# Mutating a minibinder against a Leptospira DUF1285 protein

A phenylalanine at the end of a strand stands out on the target, a DUF1285 domain-containing protein from Leptospira: side chains from both a loop and a helix of a 94-residue minibinder gather around it. All structures and binding effects here come from computation, so they are plausible estimates rather than measurements.

Target sequence: MEPQSPHSPSPRKFNSEIFVDSEDRWIFRGNRIDQKEVLTYFRQSLREDELGIFIDNRFGEFAENGYLELEGYPIHLVACRESEDTLVFLSESETTYSLKELYFALDKDGCLFAKTPHHKKLKFRPDRNCLSDLSAFLEETKDGTMICFRGEKIAIRETGESPKVPLPPEFSAVPSQGD

Starting binder: GAEREFKKFLKELFKKGLGKEEVKKRIIERAIELMAKYLVSFIVVYILLKQAKRAAKENGWSEKEIDEFMKILLKKMKKMFKKLKAEAEKKAKQ

The two are predicted to dock like this:
Amino acid sequence: MEPQSPHSPSPRKFNSEIFVDSEDRWIFRGNRIDQKEVLTYFRQSLREDELGIFIDNRFGEFAENGYLELEGYPIHLVACRESEDTLVFLSESETTYSLKELYFALDKDGCLFAKTPHHKKLKFRPDRNCLSDLSAFLEETKDGTMICFRGEKIAIRETGESPKVPLPPEFSAVPSQGD
Amino acid sequence: GAEREFKKFLKELFKKGLGKEEVKKRIIERAIELMAKYLVSFIVVYILLKQAKRAAKENGWSEKEIDEFMKILLKKMKKMFKKLKAEAEKKAKQ
Repeated sequence: MEPQSPHSPSPRKFNSEIFVDSEDRWIFRGNRIDQKEVLTYFRQSLREDELGIFIDNRFGEFAENGYLELEGYPIHLVACRESEDTLVFLSESETTYSLKELYFALDKDGCLFAKTPHHKKLKFRPDRNCLSDLSAFLEETKDGTMICFRGEKIAIRETGESPKVPLPPEFSAVPSQGD
Repeated sequence: GAEREFKKFLKELFKKGLGKEEVKKRIIERAIELMAKYLVSFIVVYILLKQAKRAAKENGWSEKEIDEFMKILLKKMKKMFKKLKAEAEKKAKQ
């Protein structure tokens, strides 16, 4: 029987003070983060749990979760191309995904989004270039839009989902009515 | 913490009347030193970068000089950040 590690440290939870607005801009303390390498690192560090979305920071036994608030999509898919027998999508975190690894749907505003099947909160927005690349495989039917690749047809359904993810309750500002 | 110490350091540094190349060198060295001292998160790395940018701007550096320096500073901080994480992971396995 293989011994298990004794435990992972419980991560310290904190408010990262990062906000992703409705236009998908990353804001830190009221100022837009626009350094590409900084954003790439933050996007690579995004994780989710039952409390929300956070930037994962691990240093050996030290662990902390820097939670952020989403009003928009924190990561875009920026390209789509054929690679042998699949479609491959490139994200702003520089991770690639095959078509089989992504679930596609329409959000509450009728805009296409993607996510991995394991995620409930972390979602991607295909940008204009990605949509242009993907358009060769989209077919409009009376039952909605479908992705059609190599004989497969995958329905894109309206879900009512939203990119919005609040801060965990312990970090949310309570609107001041009596202060 | 690292944020307060770096802000104070920058304020004092620009008062010394040093040449820009020496100023750049000392900013890089101090940022790296603070990263190791406090084992900062990448959020704090971004804070230090932003502080250095503001200080250079307030002391008359051109936008072009600032942009070039920010790229160099971020590259060195990112390299050190990866090194510190790797060292911490190695120690945690002992």

That phenylalanine is target F59. Binder helix 4 runs past it and target Y41, while helix 3 covers a hydrophobic patch that includes target F28, I33, V38 and F42. Each step mutates the working design, the best variant so far, and is compared with it.

## Step 1: A88Q

Binder A88, in helix 4, rests against target F59. With glutamine in its place, the variant ranks worse and is set aside. It has no reliable predicted placement on the target, so the cause is uncertain, though a longer, polar side chain may fit poorly against the ring.

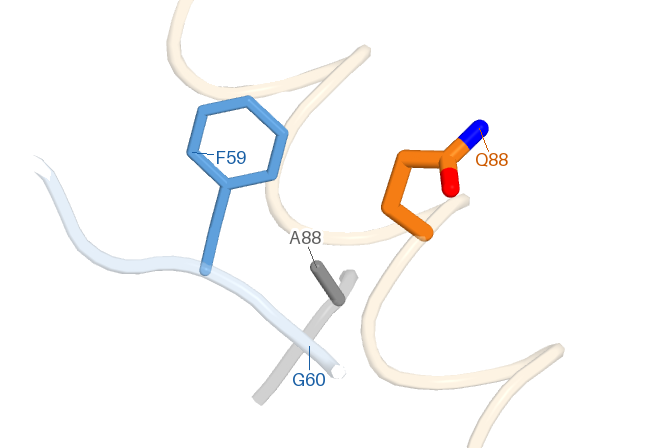
Binder mutation A88Q beside target F59 and G60, with the old side chain gray, the new one orange and target residues blue. Throughout, dashed lines are the polar contacts of just the one model drawn; the text follows the consensus of the predictions, so the two can differ.

## Step 2: E3D and L49I

Binder E3, in helix 1, forms a salt bridge with target R29, and L49, in helix 3, grazes target Q35 and V38. E3D shortens the acid, while L49I moves a branch closer to the backbone.

The pair is expected to give a weaker binder, and the starting design stays. The modelled complex is too uncertain to show which mutation is responsible.

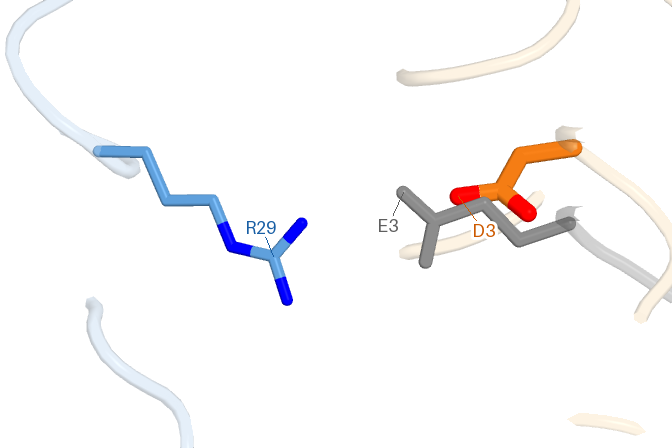
Binder mutation E3D with target R29.

## Step 3: K50L

K50, in binder helix 3, makes only glancing contact with target F28 and N31. Replacing it with leucine gives a variant that ranks far better and becomes the working design.

L50 packs against target F28. Leucine probably suits this aromatic surface because it can cover the ring without bringing a charge into nonpolar surroundings.

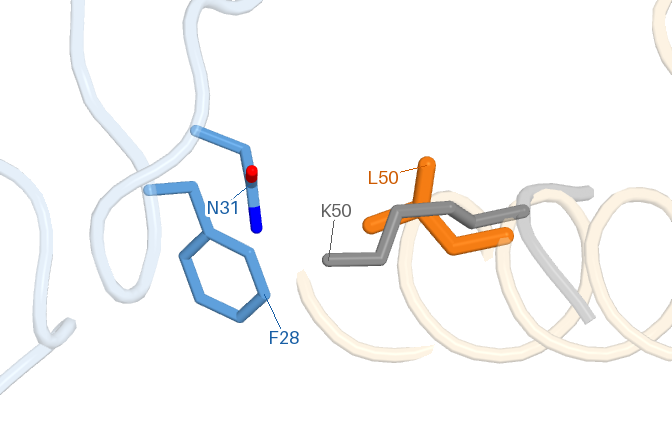
Binder mutation K50L with target F28 and N31.

## Step 4: F42M and F81H

Binder F42, in helix 3, sits against target V38, Y41 and F42, while binder F81, in helix 4, touches target Y41 and F59. They become methionine and histidine, respectively. The result ranks worse, and neither is kept.

M42 loses target V38, and H81 loses target Y41. Reduced hydrophobic packing is a likely cause, although the cost cannot be divided between the mutations.

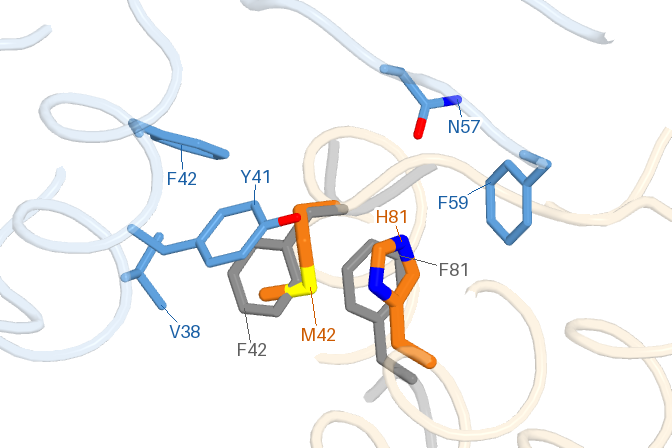
Binder mutations F42M and F81H with target V38, Y41, F42, N57 and F59.

## Step 5: E3Y and Y46W

E3Y replaces the acid paired with target R29. Y46W enlarges a helix 3 residue that lies against target F28, I33 and V38 and hydrogen-bonds to Q35.

A far weaker binder is expected, so the working design stands. No dependable arrangement of the two chains emerges. Losing the charge could matter, as could exchanging a well-fitted tyrosine for a bulkier ring with no hydroxyl.

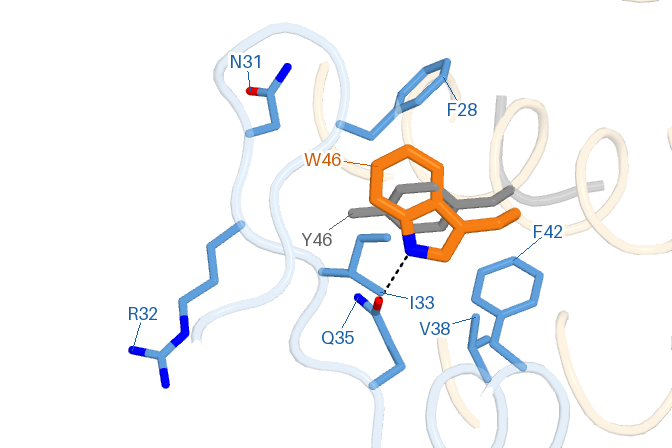
Binder mutation Y46W with target F28, N31, R32, I33, Q35, V38 and F42.

## Step 6: L74W and A92Y

In binder helix 4, L74 touches target V38 and A92 touches target G60. Both become large aromatics. This variant ranks far worse and is dropped.

W74 contacts target E37, V38 and Y41, while Y92 meets target G60 and E61 and hydrogen-bonds to the backbone of H7. Elsewhere, binder Y46 gains target F42, and binder K53 forms a salt bridge with target D34. However, binder S41 loses target N57, and binder F42 loses target V38. The larger rings may shift the binder into a poorer fit despite the added contacts.

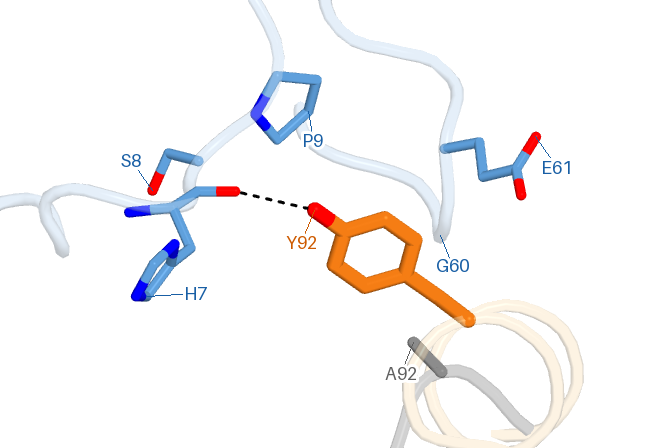
Binder mutation A92Y with target H7, S8, P9, G60 and E61.

## Step 7: E3Q and F81Y

E3Q neutralizes the partner of target R29, and F81Y adds a hydroxyl to the ring lying against target Y41 and F59. Together they are expected to make a far weaker binder, and both are discarded.

Q3 scarcely reaches R29. Y81 retains its packing and hydrogen-bonds to target Y41 and N57. The lost salt bridge is a plausible cost, but this step cannot separate it from the effect of the hydroxyl.

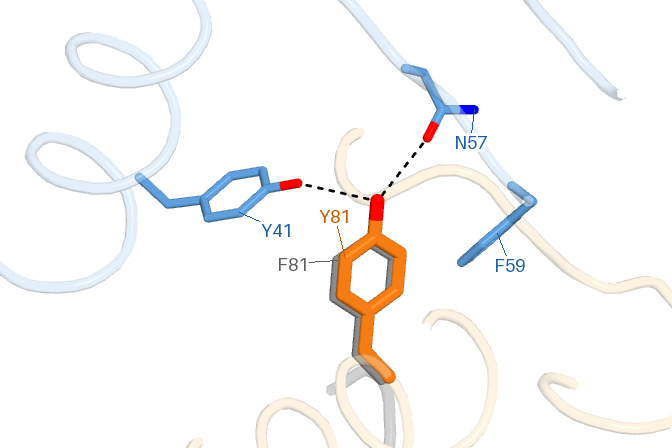
Binder mutation F81Y with target Y41, N57 and F59.

## Step 8: F42D and K85Y

Aspartate replaces binder F42 against target V38, Y41 and F42, and tyrosine replaces K85, which lies along target F59 from helix 4. The variant ranks far worse and goes no further.

Its position on the target cannot be predicted with confidence. Burying a charge in a hydrophobic patch is usually costly, which makes F42D a suspect, though K85Y may contribute.

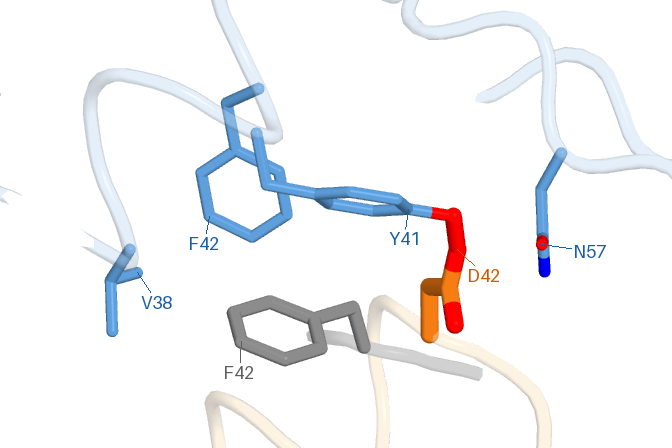
Binder mutation F42D with target V38, Y41, F42 and N57.

## Step 9: E3D

Binder E3, the salt-bridge partner of target R29, is now shortened with no accompanying mutation. The expected result is a weaker binder, so glutamate stays.

D3 keeps the negative charge but hardly touches R29. The salt bridge apparently depends on reach as well as charge, and aspartate is one methylene group shorter.

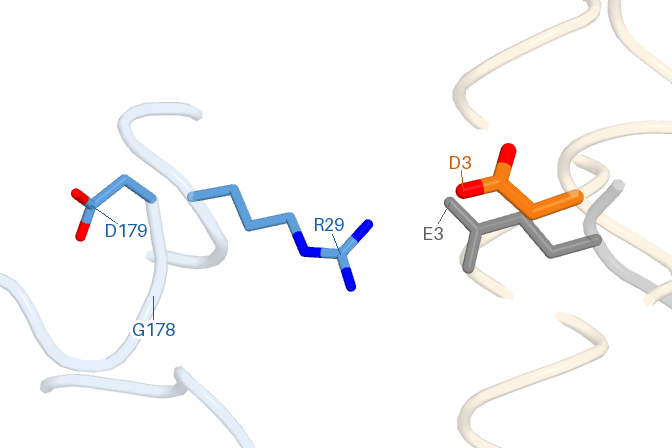
Binder mutation E3D with target R29, G178 and D179.

## Step 10: L74N and F81W

L74N puts a polar amide where leucine touches target V38, and F81W enlarges the ring beside target Y41 and F59. This combination ranks far worse, leaving the working design unchanged.

The prediction offers no trustworthy contacts. Asparagine may cover the valine poorly or destabilize the helix, and tryptophan may crowd its neighbors.

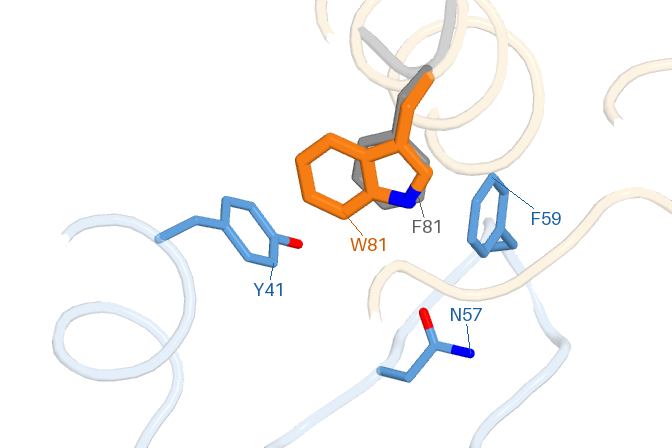
Binder mutation F81W, with the variant laid onto the earlier design's pose, beside target Y41, N57 and F59.

## Step 11: F81Y

Here the only change is a hydroxyl on binder F81, the ring against target Y41 and F59. The variant ranks worse, and phenylalanine is retained.

Y81 keeps both aromatic partners and hydrogen-bonds to target N57. Binder L84 gains contact with target F59, while binder S41 loses N57. The new hydrogen bond may not repay the cost of taking a hydroxyl out of water and rearranging its surroundings.

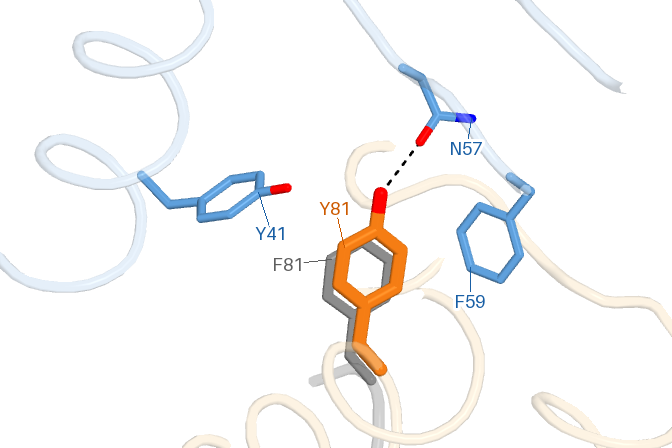
Binder mutation F81Y beside target Y41, N57 and F59.

## Step 12: I47A and K82Y

Binder I47, in helix 3, leans on target F28, whereas K82, in helix 4, has no consistent target contact. The first shrinks to alanine and the second becomes tyrosine. Expected to be a stronger binder, this variant takes over as the working design.

A47 still touches F28, and Y82 now packs against target Y41. The gain could come from an easier fit at F28, the added aromatic contact, or both.

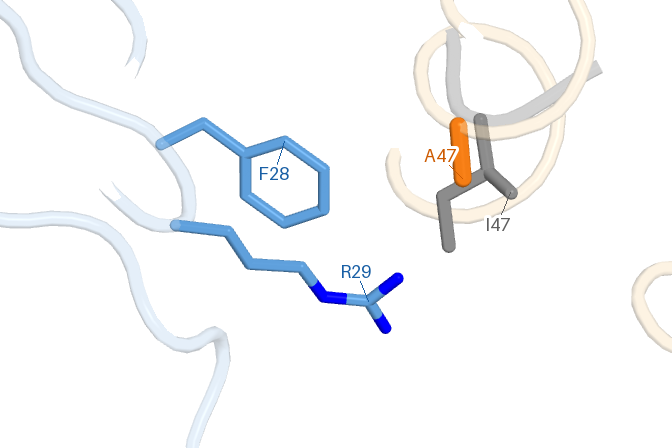
Binder mutation I47A with target F28 and R29.

## Step 13: L49Y and K78L

Binder L49 only brushes target Q35, and K78, in helix 4, does the same to target E37. With tyrosine at 49 and leucine at 78, the design ranks better, and both mutations are carried forward.

Y49 now lies against Q35 and L78 against E37. Binder Y46 gains packing with target Q35, and binder L84 with target F59. Meanwhile, binder I43 loses target I55, and binder E89 loses its hydrogen bond to the backbone of target G60. Glutamine and glutamate have nonpolar stems, and covering them may help, though neither mutation is tested alone.

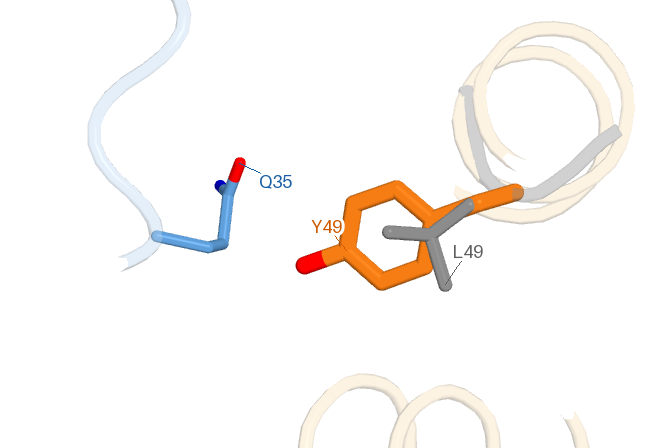
Binder mutation L49Y with target Q35.

## Step 14: A47L

Binder A47, in contact with target F28, grows to leucine. The variant is expected to be a weaker binder, so alanine remains.

L47 also touches F28, so the contacts alone do not explain the difference. Since alanine also replaces isoleucine in the better-ranked variant of step 12, the space may favor a small residue.

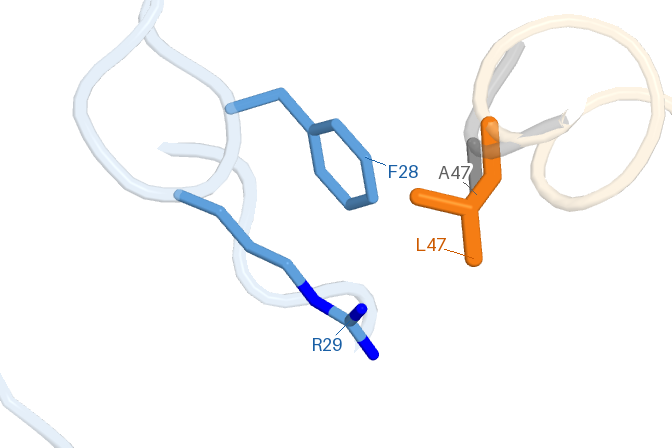
Binder mutation A47L with target F28 and R29.

## Step 15: E3Y and L50I

Tyrosine replaces binder E3 opposite target R29, and isoleucine replaces L50, which now packs against target F28 and N31. The pair ranks worse and is not adopted.

Y3 rests on R29 without a salt bridge. I50 keeps N31 but loses F28, and binder L84 loses target F59. Either the missing charge or the altered branching at position 50 could account for the decline.

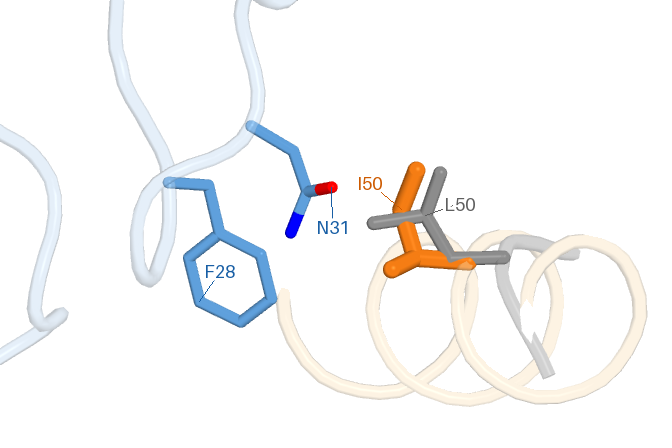
Binder mutation L50I with target F28 and N31.

## The design with I47A, L49Y, K50L, K78L and K82Y

The best design overall is the one from step 13. It ranks far better than the start, and its interface is predicted with confidence.

Final binder: GAEREFKKFLKELFKKGLGKEEVKKRIIERAIELMAKYLVSFIVVYALYLQAKRAAKENGWSEKEIDEFMKILLKKMLKMFYKLKAEAEKKAKQ

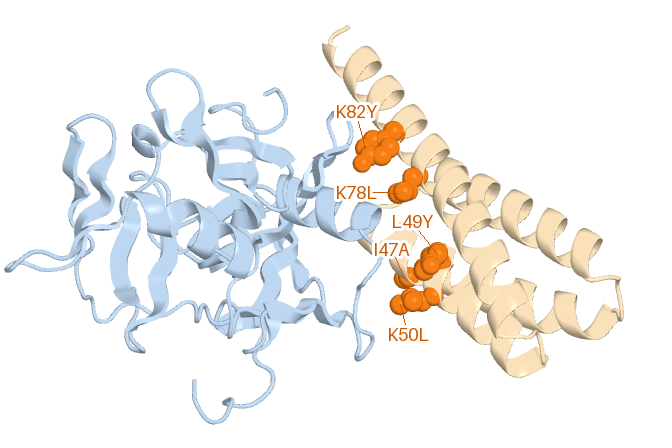
The whole final complex, with the target pale blue, the binder pale orange and side chains that differ from the start as orange spheres.

## What this target wants from a binder

The predictions favor a closely fitted hydrophobic center. Binder F42, I43 and Y46 cover the patch formed by target F28, V38 and F42, with binder L74 alongside V38. Binder F81 spans target Y41 and F59, and binder L39, L84, K85 and a small A88 surround F59. At target F28, the preferred combination is leucine at binder position 50 and alanine at 47.

Around this center, the predictions favor glutamate at binder position 3, with the charge and length to pair with target R29. Binder Y49, L78 and Y82 extend the packing to target Q35, E37 and Y41, although each is supported only as part of a pair.

Single mutations argue against a shorter acid at 3, leucine at 47, lysine at 50, a hydroxyl at 81 and glutamine at 88. Paired mutations suggest, less firmly, avoiding charge at 42, a polar residue at 74 and bulkier rings at 46, 74, 81 and 92, even where they add contacts.